A lone tryptophan marks one end of a long, helical binding site on our target, a phasin domain-containing protein from Hyphomicrobiales. Facing it is a 75-residue minibinder made of two helices. Every structure and outcome here is computed, and none is measured.

The target sequence: MSKTADKPTETAEFPTFDPDKATDQLRAVAEKGVEQSNEALAKFQSGAEDVRKALESTAETAKSVGNELSLKMIAAWRANAEADFSHAEALVRAKSLPEVFELQTTFLRKRVEMSAGQAKEFQELTTKAATDVSKPVKDAFEKVLQDLKAA

The starting binder: NFLFHFLLIKAAEKKGKQLQKETKKLGKDAKKLRKALKDGDLDKAKKEFDKTIKTAEKVIIVGLNHMFVVSQLHQ

Predicted complex (target, then binder):
């Protein structure tokens, strides 16, 4: 009964960078200038194709990065499960309530430390992945703009 | 463990709010980029593109980190 779950983002509705839509925008600018110069149009269409190819390459890179992130998530789940099993075993062997309290306190600290380390590793990987995925698109777009200015 | 789960819920809420904020910013950046391209203002288009790509990177980073925190709640 979570009514707020339906609102959050409406979600995939944000105007994202769509490779096909970006390509169409570039082509529309070229068509607007076709009466001015056939040479400028040819350069713009070549640049738009370069940007499109870079966007398609980005999708392949994103697939590879997604696999790496998934493997990191699975490793974190495995480590968490191993810690949980070891803790459960220790609780079974505990001989007193004070010992149980100490085990619970120690385990809480261990799980917090594990979670912090896992989150840091994941954040570092996602930061690198985001920049690696965006760089080819950024470089291609800048080249198109430079080529257009030189015309 | 209740305290650990409470900390995870708070982190997920923080990342979720940040994701919403960055997603709205991405929409605004993309709209400005589309306008600069339609106007043919290449200098402005470059500036708006740089902002748009930087915001898109942040959306990806925050979104993936949010999913990671949520996945920990289900373990």
């Amino acid at each position: 009964m979570s009514k707020t779950a339906d609102k959050p983002t409406e979600t995939a509705e944000f105007p994202t960078f769509d490779p096909d839509k970006a390509t169409d925008q570039l082509r529309a600018v070229a068509e607007k200038g076709v009466e001015q110069s056939n040479e400028a149009l040819a350069k713009f269409q070549s640049g738009a194709e370069d940007v499109r190819k870079a966007l398609e390459s980005t999708a392949e890179t994103a697939k590879s990065v997604g696999n790496e992130l998934s493997l990191k998530m699975i490793a974190a789940w495995r480590a968490n499960a191993e810690a949980d099993f070891s803790h459960a075993e220790a609780l079974v062997r505990a001989k007193s309530l004070p010992e149980v309290f100490e085990l619970q306190t120690t385990f809480l600290r261990k799980r917090v430390e594990m979670s912090a380390g896992q989150a840091k590793e994941f954040q570092e990987l996602t930061t690198k992945a985001a920049t690696d995925v965006s760089k080819p698109v950024k470089d291609a777009f800048e080249k198109v703009l430079q080529d257009l200015k030189a015309a | 463990n209740f305290l650990f789960h409470f900390l995870l819920i708070k982190a997920a809420e923080k990342k979720g709010k940040q994701l919403q904020k960055e997603t709205k910013k991405l929409g605004k950046d993309a709209k400005k980029l589309r306008k600069a391209l339609k106007d043919g203002d290449l200098d402005k288009a470059k500036k708006e593109f740089d902002k748009t790509i930087k915001t898109a990177e942040k959306v990806i980073i925050v979104g993936l980190n949010h999913m990671f925190v949520v996945s920990q709640l289900h373990q």

The binder's second helix runs along the site, from the target's Lys149 to that tryptophan, Trp77, while the tip of its first helix rests near the target's Leu108 and Val112. Each round mutates the binder and is compared with the baseline, the best design so far.

## Round 1: position 57

Does E57F leave binding unchanged? No, predicted binding goes down. The binder's Glu57, midway along the second helix, lies against the target's Ala130, Thr131 and Ser134 and hydrogen-bonds to the serine. Phenylalanine cannot make that bond, which may be why the variant finds no reliable position on the target. Glu57 stays.

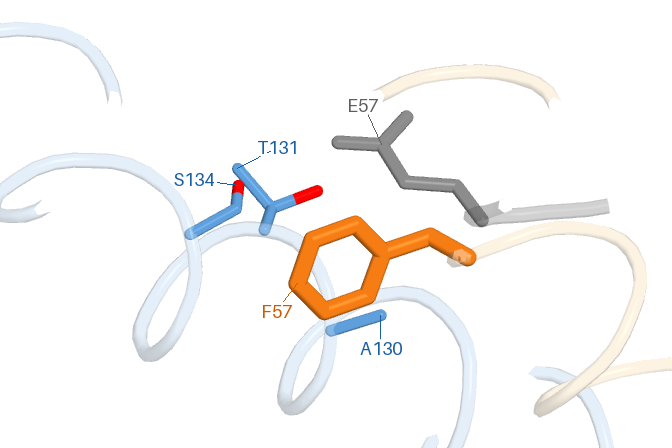
E57F beside the target's Ala130, Thr131 and Ser134, with the old side chain gray, the new one orange and target residues blue. Dashes in these pictures mark polar contacts in a single prediction; the text counts only contacts that most of the models share.

## Round 2: position 34

What is your best estimate: does R34H strengthen, weaken or preserve binding? It roughly preserves it, by this prediction. In the binder's first helix, Arg34 only grazes the target's Gln25, and histidine makes no lasting contact. The binder's Phe68 also loses touch with the target's Met73, apparently at little cost. The baseline stands.

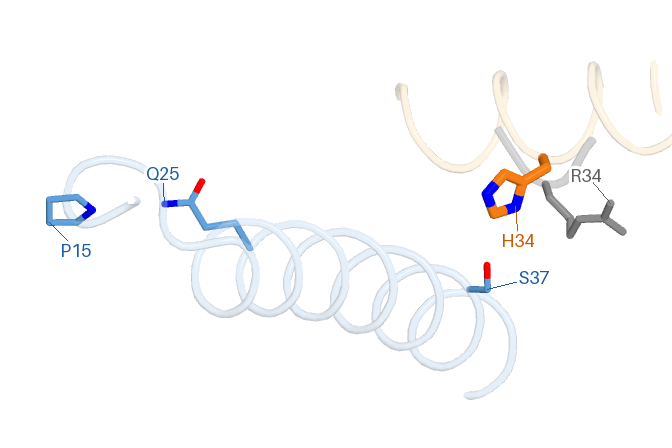
R34H with the target's Pro15, Gln25 and Ser37.

## Round 3: positions 26 and 49

What happens to affinity when L26I and F49I are introduced? Predicted affinity falls sharply, and both are discarded. The binder's Leu26 merely brushes the target's Pro15, whereas Phe49, on the second helix, nestles against the target's Val137, Lys138 and Phe141. The variant has no dependable bound arrangement. Losing the broad aromatic ring is the likelier cause, though the pair cannot be separated.

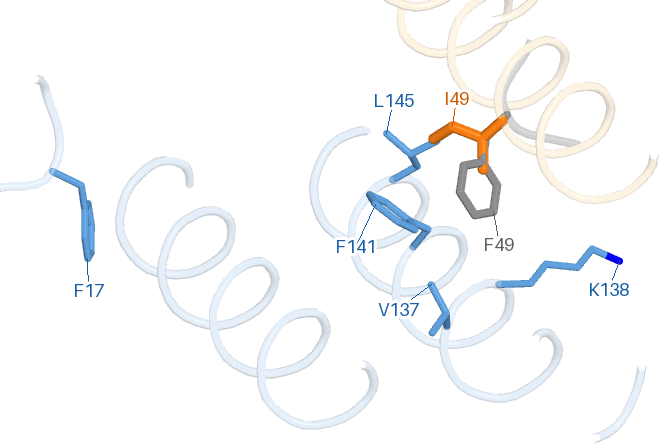
F49I among the target's Val137, Lys138 and Phe141.

## Round 4: positions 20 and 45

In the model, do Q20H and A45W tighten or loosen the complex? They loosen it, and neither is kept. The binder's Gln20 has no regular partner, and its Ala45 sits lightly by the target's Phe141 and Leu145. Tryptophan might crowd that space, but the variant's placement is too uncertain to tell.

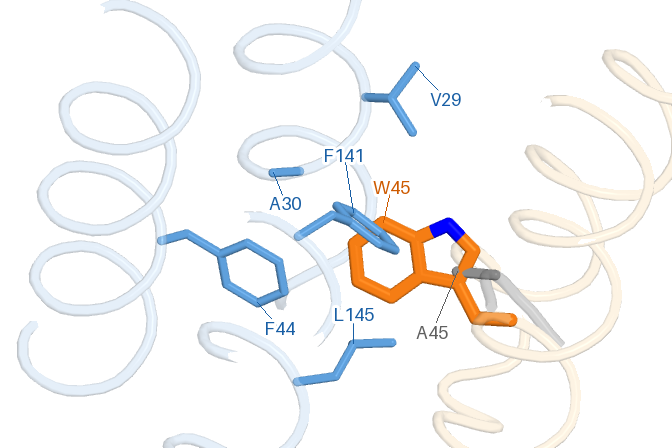
A45W near the target's Val29, Phe141 and Leu145.

## Round 5: positions 37 and 46

Is binding preserved, improved or reduced following L37T and K46R? Essentially preserved, the prediction says. Arginine keeps the positive charge of the binder's Lys46, its salt bridge to the target's Glu142 and its contact with Leu145. The binder's position 37 remains peripheral, and its Phe49 slips off the target's Val137. The baseline is unchanged.

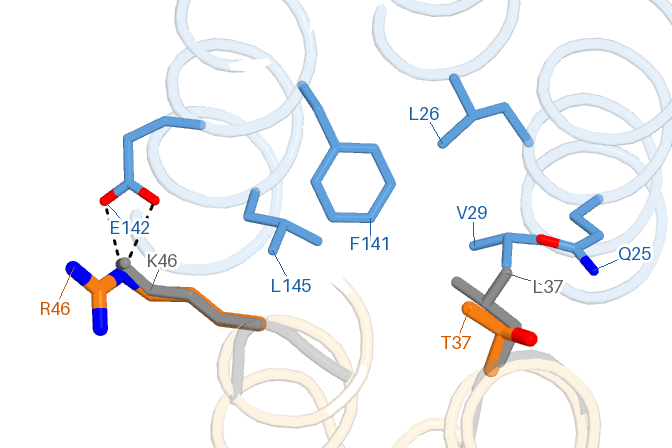
K46R and L37T with the target's Val29, Phe141, Glu142 and Leu145.

## Round 6: position 49

Does F49D leave binding as it was? No, computed binding drops steeply. A short, charged side chain replaces the ring that covers the target's Val137, Lys138 and Phe141, and no convincing complex emerges. Burying a carboxylate is costly, and this single mutation suggests that the patch needs a large nonpolar partner. Phenylalanine stays.

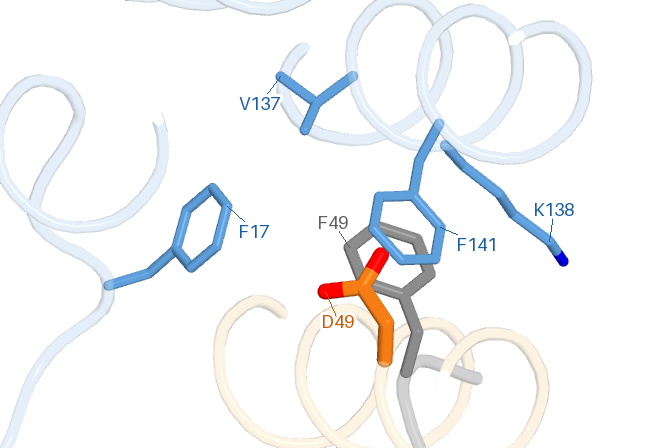
F49D, laid onto the earlier design's pose, by the target's Val137, Lys138 and Phe141.

## Round 7: positions 65 and 75

Would you expect N65I with Q75W to strengthen, weaken or preserve binding? They weaken it, by the computed estimate, and are dropped. The binder's Asn65 hydrogen-bonds to the target's Thr126, and its terminal Gln75 to the target's Asn80 and the backbone of Trp77. The variant cannot be placed reliably. Both amides are gone, and either loss could be responsible.

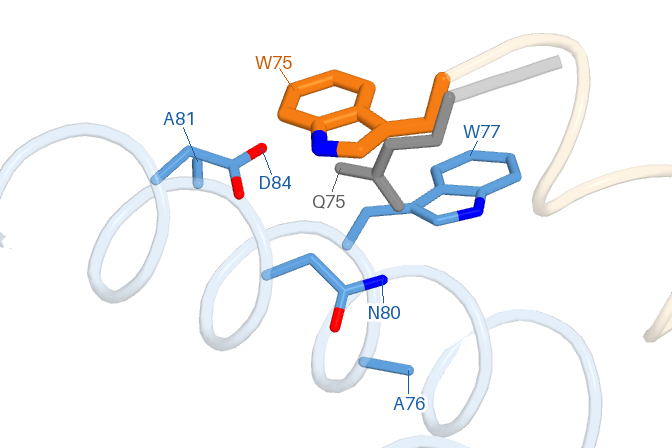
Q75W beside the target's Ala76, Trp77 and Asn80.

## Round 8: positions 27 and 68

What becomes of affinity with G27M and F68S? Predicted affinity falls a long way, so the baseline holds. The binder's Gly27 makes no consistent contact, but its Phe68, late in the second helix, sits among the target's Met73, Ala76, Gln118, Ala119 and Phe122. The variant has no settled fit. Small, polar serine probably leaves that largely greasy pocket empty, although G27M may contribute.

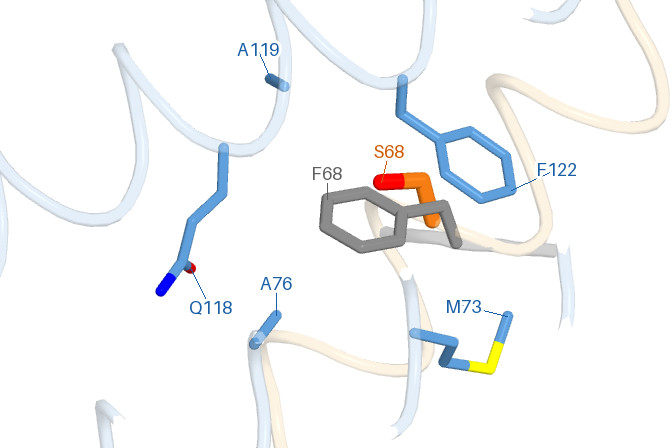
F68S, laid onto the earlier design's pose, among the target's Met73, Ala76 and Phe122.

## Round 9: position 60

Does I60M tighten or loosen the modelled complex? It tightens it. On the binder's second helix, Ile60 hardly reaches the target's Ala130, while methionine settles against both Ala130 and Val133. The binder's Leu64 also gains contact with the target's Leu69. A longer, flexible side chain seems to span a gap that branched isoleucine leaves open. I60M joins the baseline.

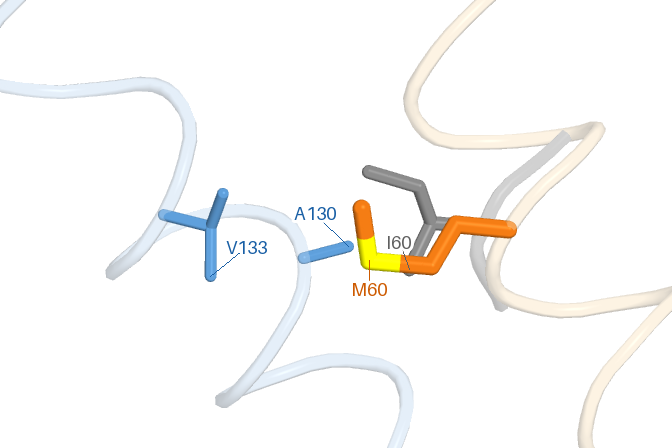
I60M with the target's Ala130 and Val133.

## Round 10: position 6

Is binding preserved, improved or reduced after F6L? Predicted binding is about preserved. Neither side chain at this early position of the binder's first helix engages the target steadily, so there is presumably little to gain or lose. The mutation is not carried forward.

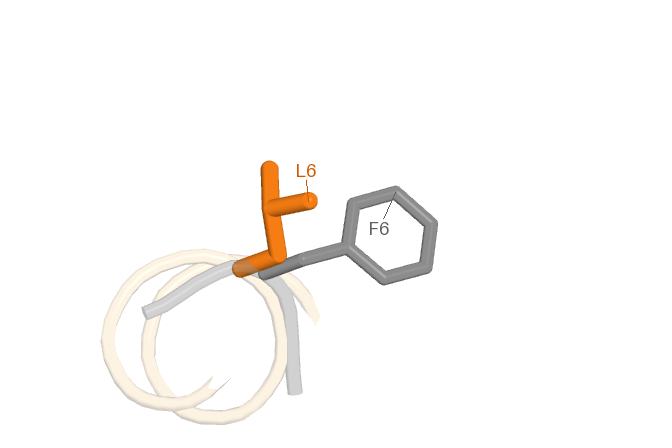
F6L, with no target residue close enough to be drawn.

## Round 11: position 71

Does S71N leave binding unchanged? No, modelled binding goes down. Near the end of the second helix, the binder's Ser71 leans on the target's Trp77, and asparagine reaches Met73 as well. The binder's Gln72 gains a hydrogen bond to the target's Gln118, but its Phe68 loses the target's Ala76. Perhaps the larger residue disturbs that pocket; added contacts need not mean a better fit. Serine stays.

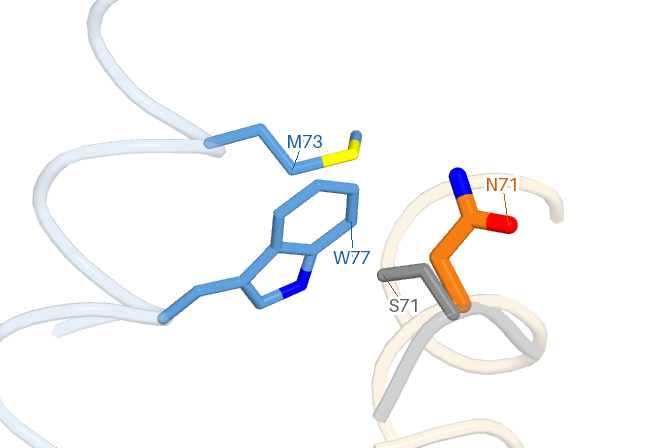
S71N next to the target's Met73 and Trp77.

## Round 12: position 57

By your estimate, does E57K strengthen, weaken or preserve binding? It weakens it, by this prediction. Lysine still lies against the target's Ala130 and Ser134, but the hydrogen bond to the serine disappears, and the binder's Phe68 again parts from the target's Ala76. Together with E57F, this suggests that the position needs a hydrogen-bond acceptor. Glutamate is retained.

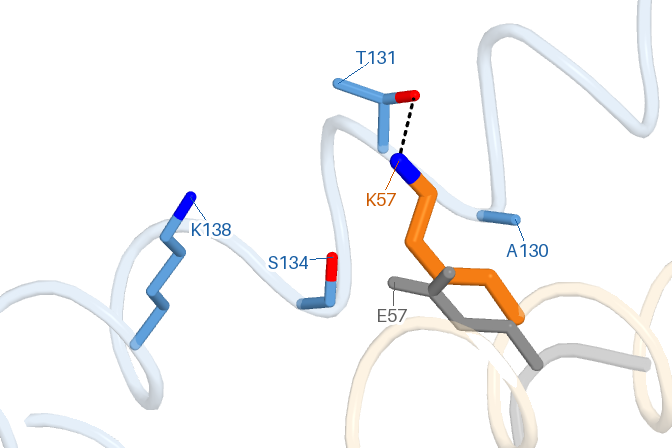
E57K near the target's Ala130, Ser134 and Lys138.

## Round 13: position 75

What happens to affinity when Q75K enters the binder? Computed affinity falls. The binder's last residue gives up its hydrogen bonds and close fit with the target's Trp77 and Asn80, and the lysine ends up near the target's Arg111. Trading those bonds for a like-charged neighbour plausibly explains the decline. Glutamine remains.

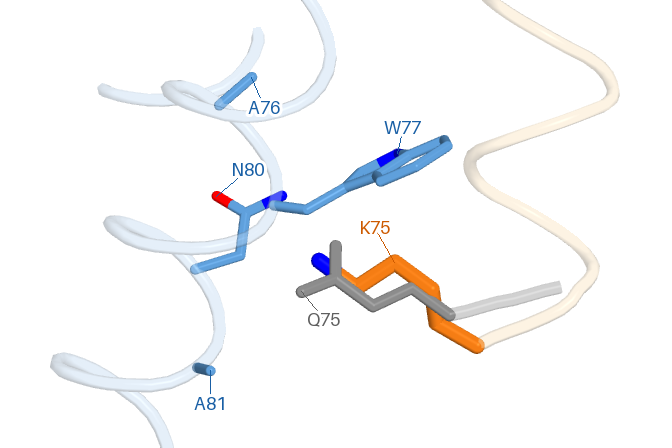
Q75K with the target's Trp77, Asn80 and Ala81.

## Round 14: positions 31, 34, 45 and 71

Do K31R, R34Y, A45E and S71K tighten or loosen the modelled complex? They loosen it greatly, and none is kept. The binder's Lys31 and Arg34 have no stable partners here, while its Ala45 skims the target's Phe141 and its Ser71 meets the target's Trp77. No trustworthy arrangement is found for the variant. New charges beside those aromatic rings are reasonable suspects, but neither is tested alone.

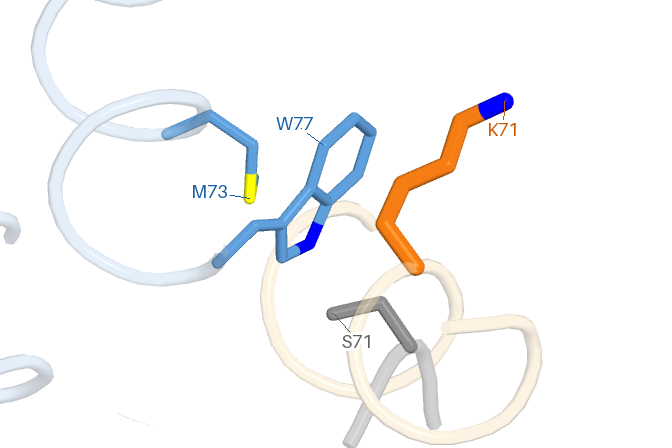
S71K beside the target's Met73 and Trp77.

## Round 15: positions 11 and 30

Is binding preserved, improved or reduced following A11T and A30F? Improved, in the prediction, and both enter the baseline. Neither first-helix position holds a contact with the target before or after. Elsewhere, the binder's Ser71 gains a hydrogen bond to the target's Trp77, and its Phe68 loses the target's Ala119. The contacts offer no direct explanation.

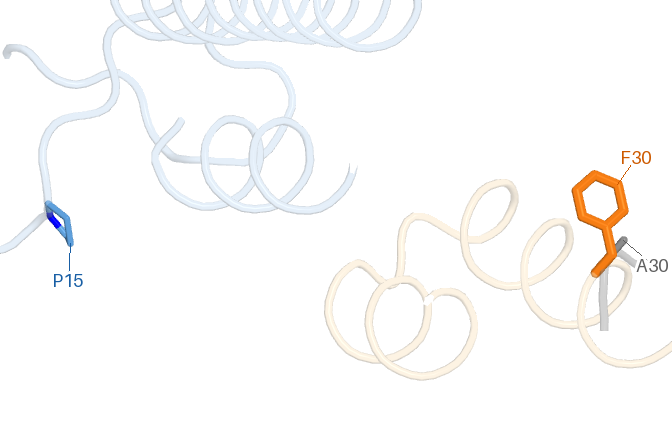
A30F with the target's Pro15.

## Round 16: positions 19 and 67

Do L19N and M67E leave binding unchanged? No, predicted binding goes up, and both are carried forward. A nonpolar residue on each binder helix turns polar, with no persistent target contact in either form. The binder's Asn65 adds a hydrogen bond to the target's Gln123, so the benefit may be indirect, and neither mutation can claim it alone.

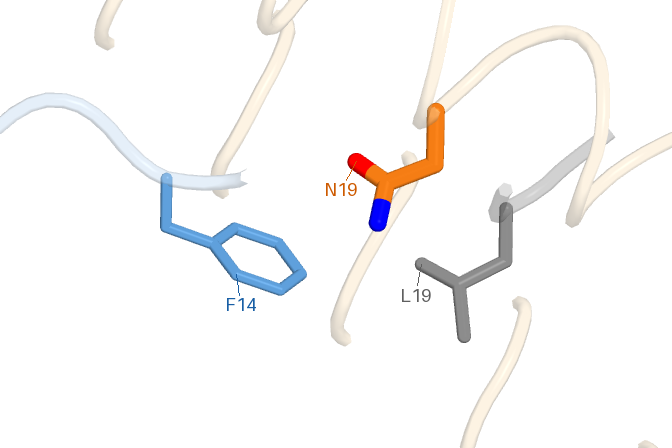
L19N with the target's Phe14.

## Round 17: positions 31 and 65

Would you estimate that K31N and N65W strengthen, weaken or preserve binding? They weaken it severely, as computed, and the baseline stands. The binder's Lys31 is outside the interface, but its Asn65 now hydrogen-bonds to the target's Gln123 and Thr126. The variant lacks a credible placement. As with N65I, losing the small amide is a likely cause, though each comes with a companion mutation.

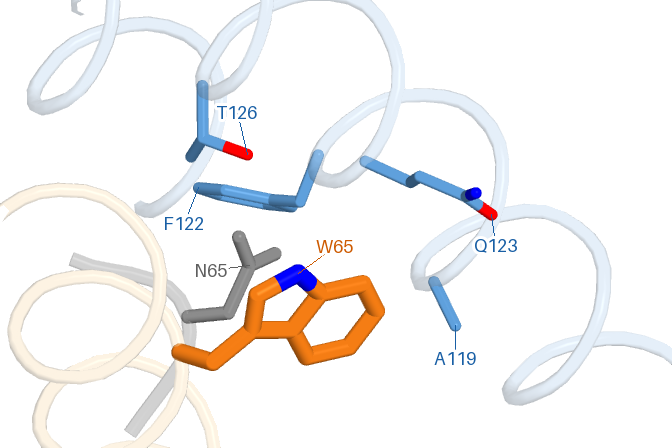
N65W among the target's Phe122, Gln123 and Thr126.

## Round 18: positions 9, 26, 46 and 49

What happens to affinity with I9Q, L26N, K46A and F49W? Predicted affinity rises, and all four join the baseline. The binder's Trp49 keeps the old ring's contacts with the target's Val137, Lys138 and Phe141, extends to Glu142 and hydrogen-bonds to the backbone of Lys138. Binder positions 9 and 26 stay clear of the target, and Ala46 only brushes the target's Leu145, where lysine rested fully.

Meanwhile, the binder's Ile53 gains the target's Ser134, and its Asn65 loses the bond to the target's Gln123. Tryptophan's larger ring and hydrogen-bond donor make an attractive explanation, but the credit belongs to the group.

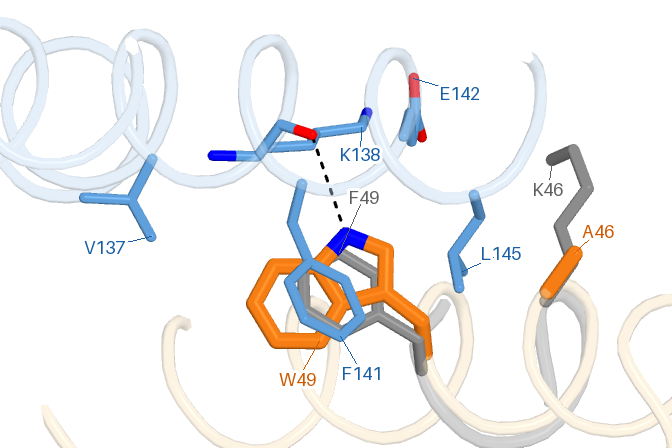
F49W and K46A with the target's Val137, Lys138, Phe141, Glu142 and Leu145.

## Round 19: positions 4, 43, 60 and 68

In the model, do F4D, D43Q, M60Y and F68M tighten or loosen the complex? They loosen it drastically, and all are discarded. The binder's Phe4 covers the target's Arg111, Val112 and Ser115, and its Asp43 forms a salt bridge with the target's Lys149. Its Met60 and Phe68 occupy the nonpolar sites we have already met. With so much altered and no clear bound structure, we cannot apportion the damage.

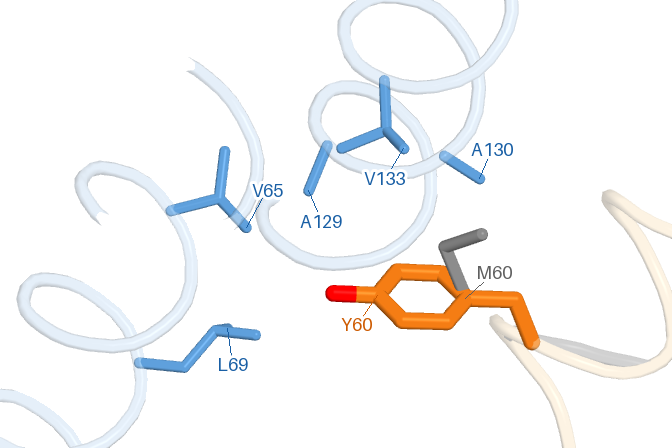
M60Y, laid onto the earlier design's pose, near the target's Leu69, Ala130 and Val133.

## What does this target want?

The best design comes from round 18 and is predicted to bind far better than the start. It carries I9Q, A11T, L19N, L26N, A30F, K46A, F49W, I60M and M67E.

Its sequence: NFLFHFLLQKTAEKKGKQNQKETKKNGKDFKKLRKALKDGDLDKAAKEWDKTIKTAEKVMIVGLNHEFVVSQLHQ

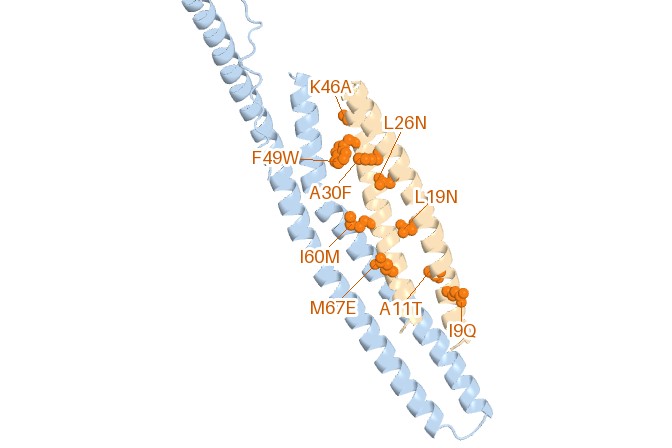
The final complex, with the target pale blue, the binder pale orange and side chains that differ from the start as orange spheres.

The predictions favor a long helix with nonpolar anchors spaced along it. Binder position 49 suits a large aromatic ring against the target's Val137, Lys138 and Phe141. Position 60 suits methionine over the target's Ala130 and Val133, the only gain traced to a single mutation. Position 68 appears to suit phenylalanine by the target's Met73, Ala76 and Phe122, though it is never changed alone. The binder's Phe4 and Asp43 also hold contacts in the final model, but their individual worth is untested.

Between and beyond the anchors, the predictions favor specific polar partners: glutamate at 57 for the target's Ser134, a small serine at 71 for its Trp77, glutamine at 75 for its Trp77 and Asn80, and probably asparagine at 65 for its Thr126. They argue against aspartate at 49, lysine at 57 or 75, and extra bulk at 71. Less certainly, they also discourage large or charged residues at 45 and the removal of the ring at 68.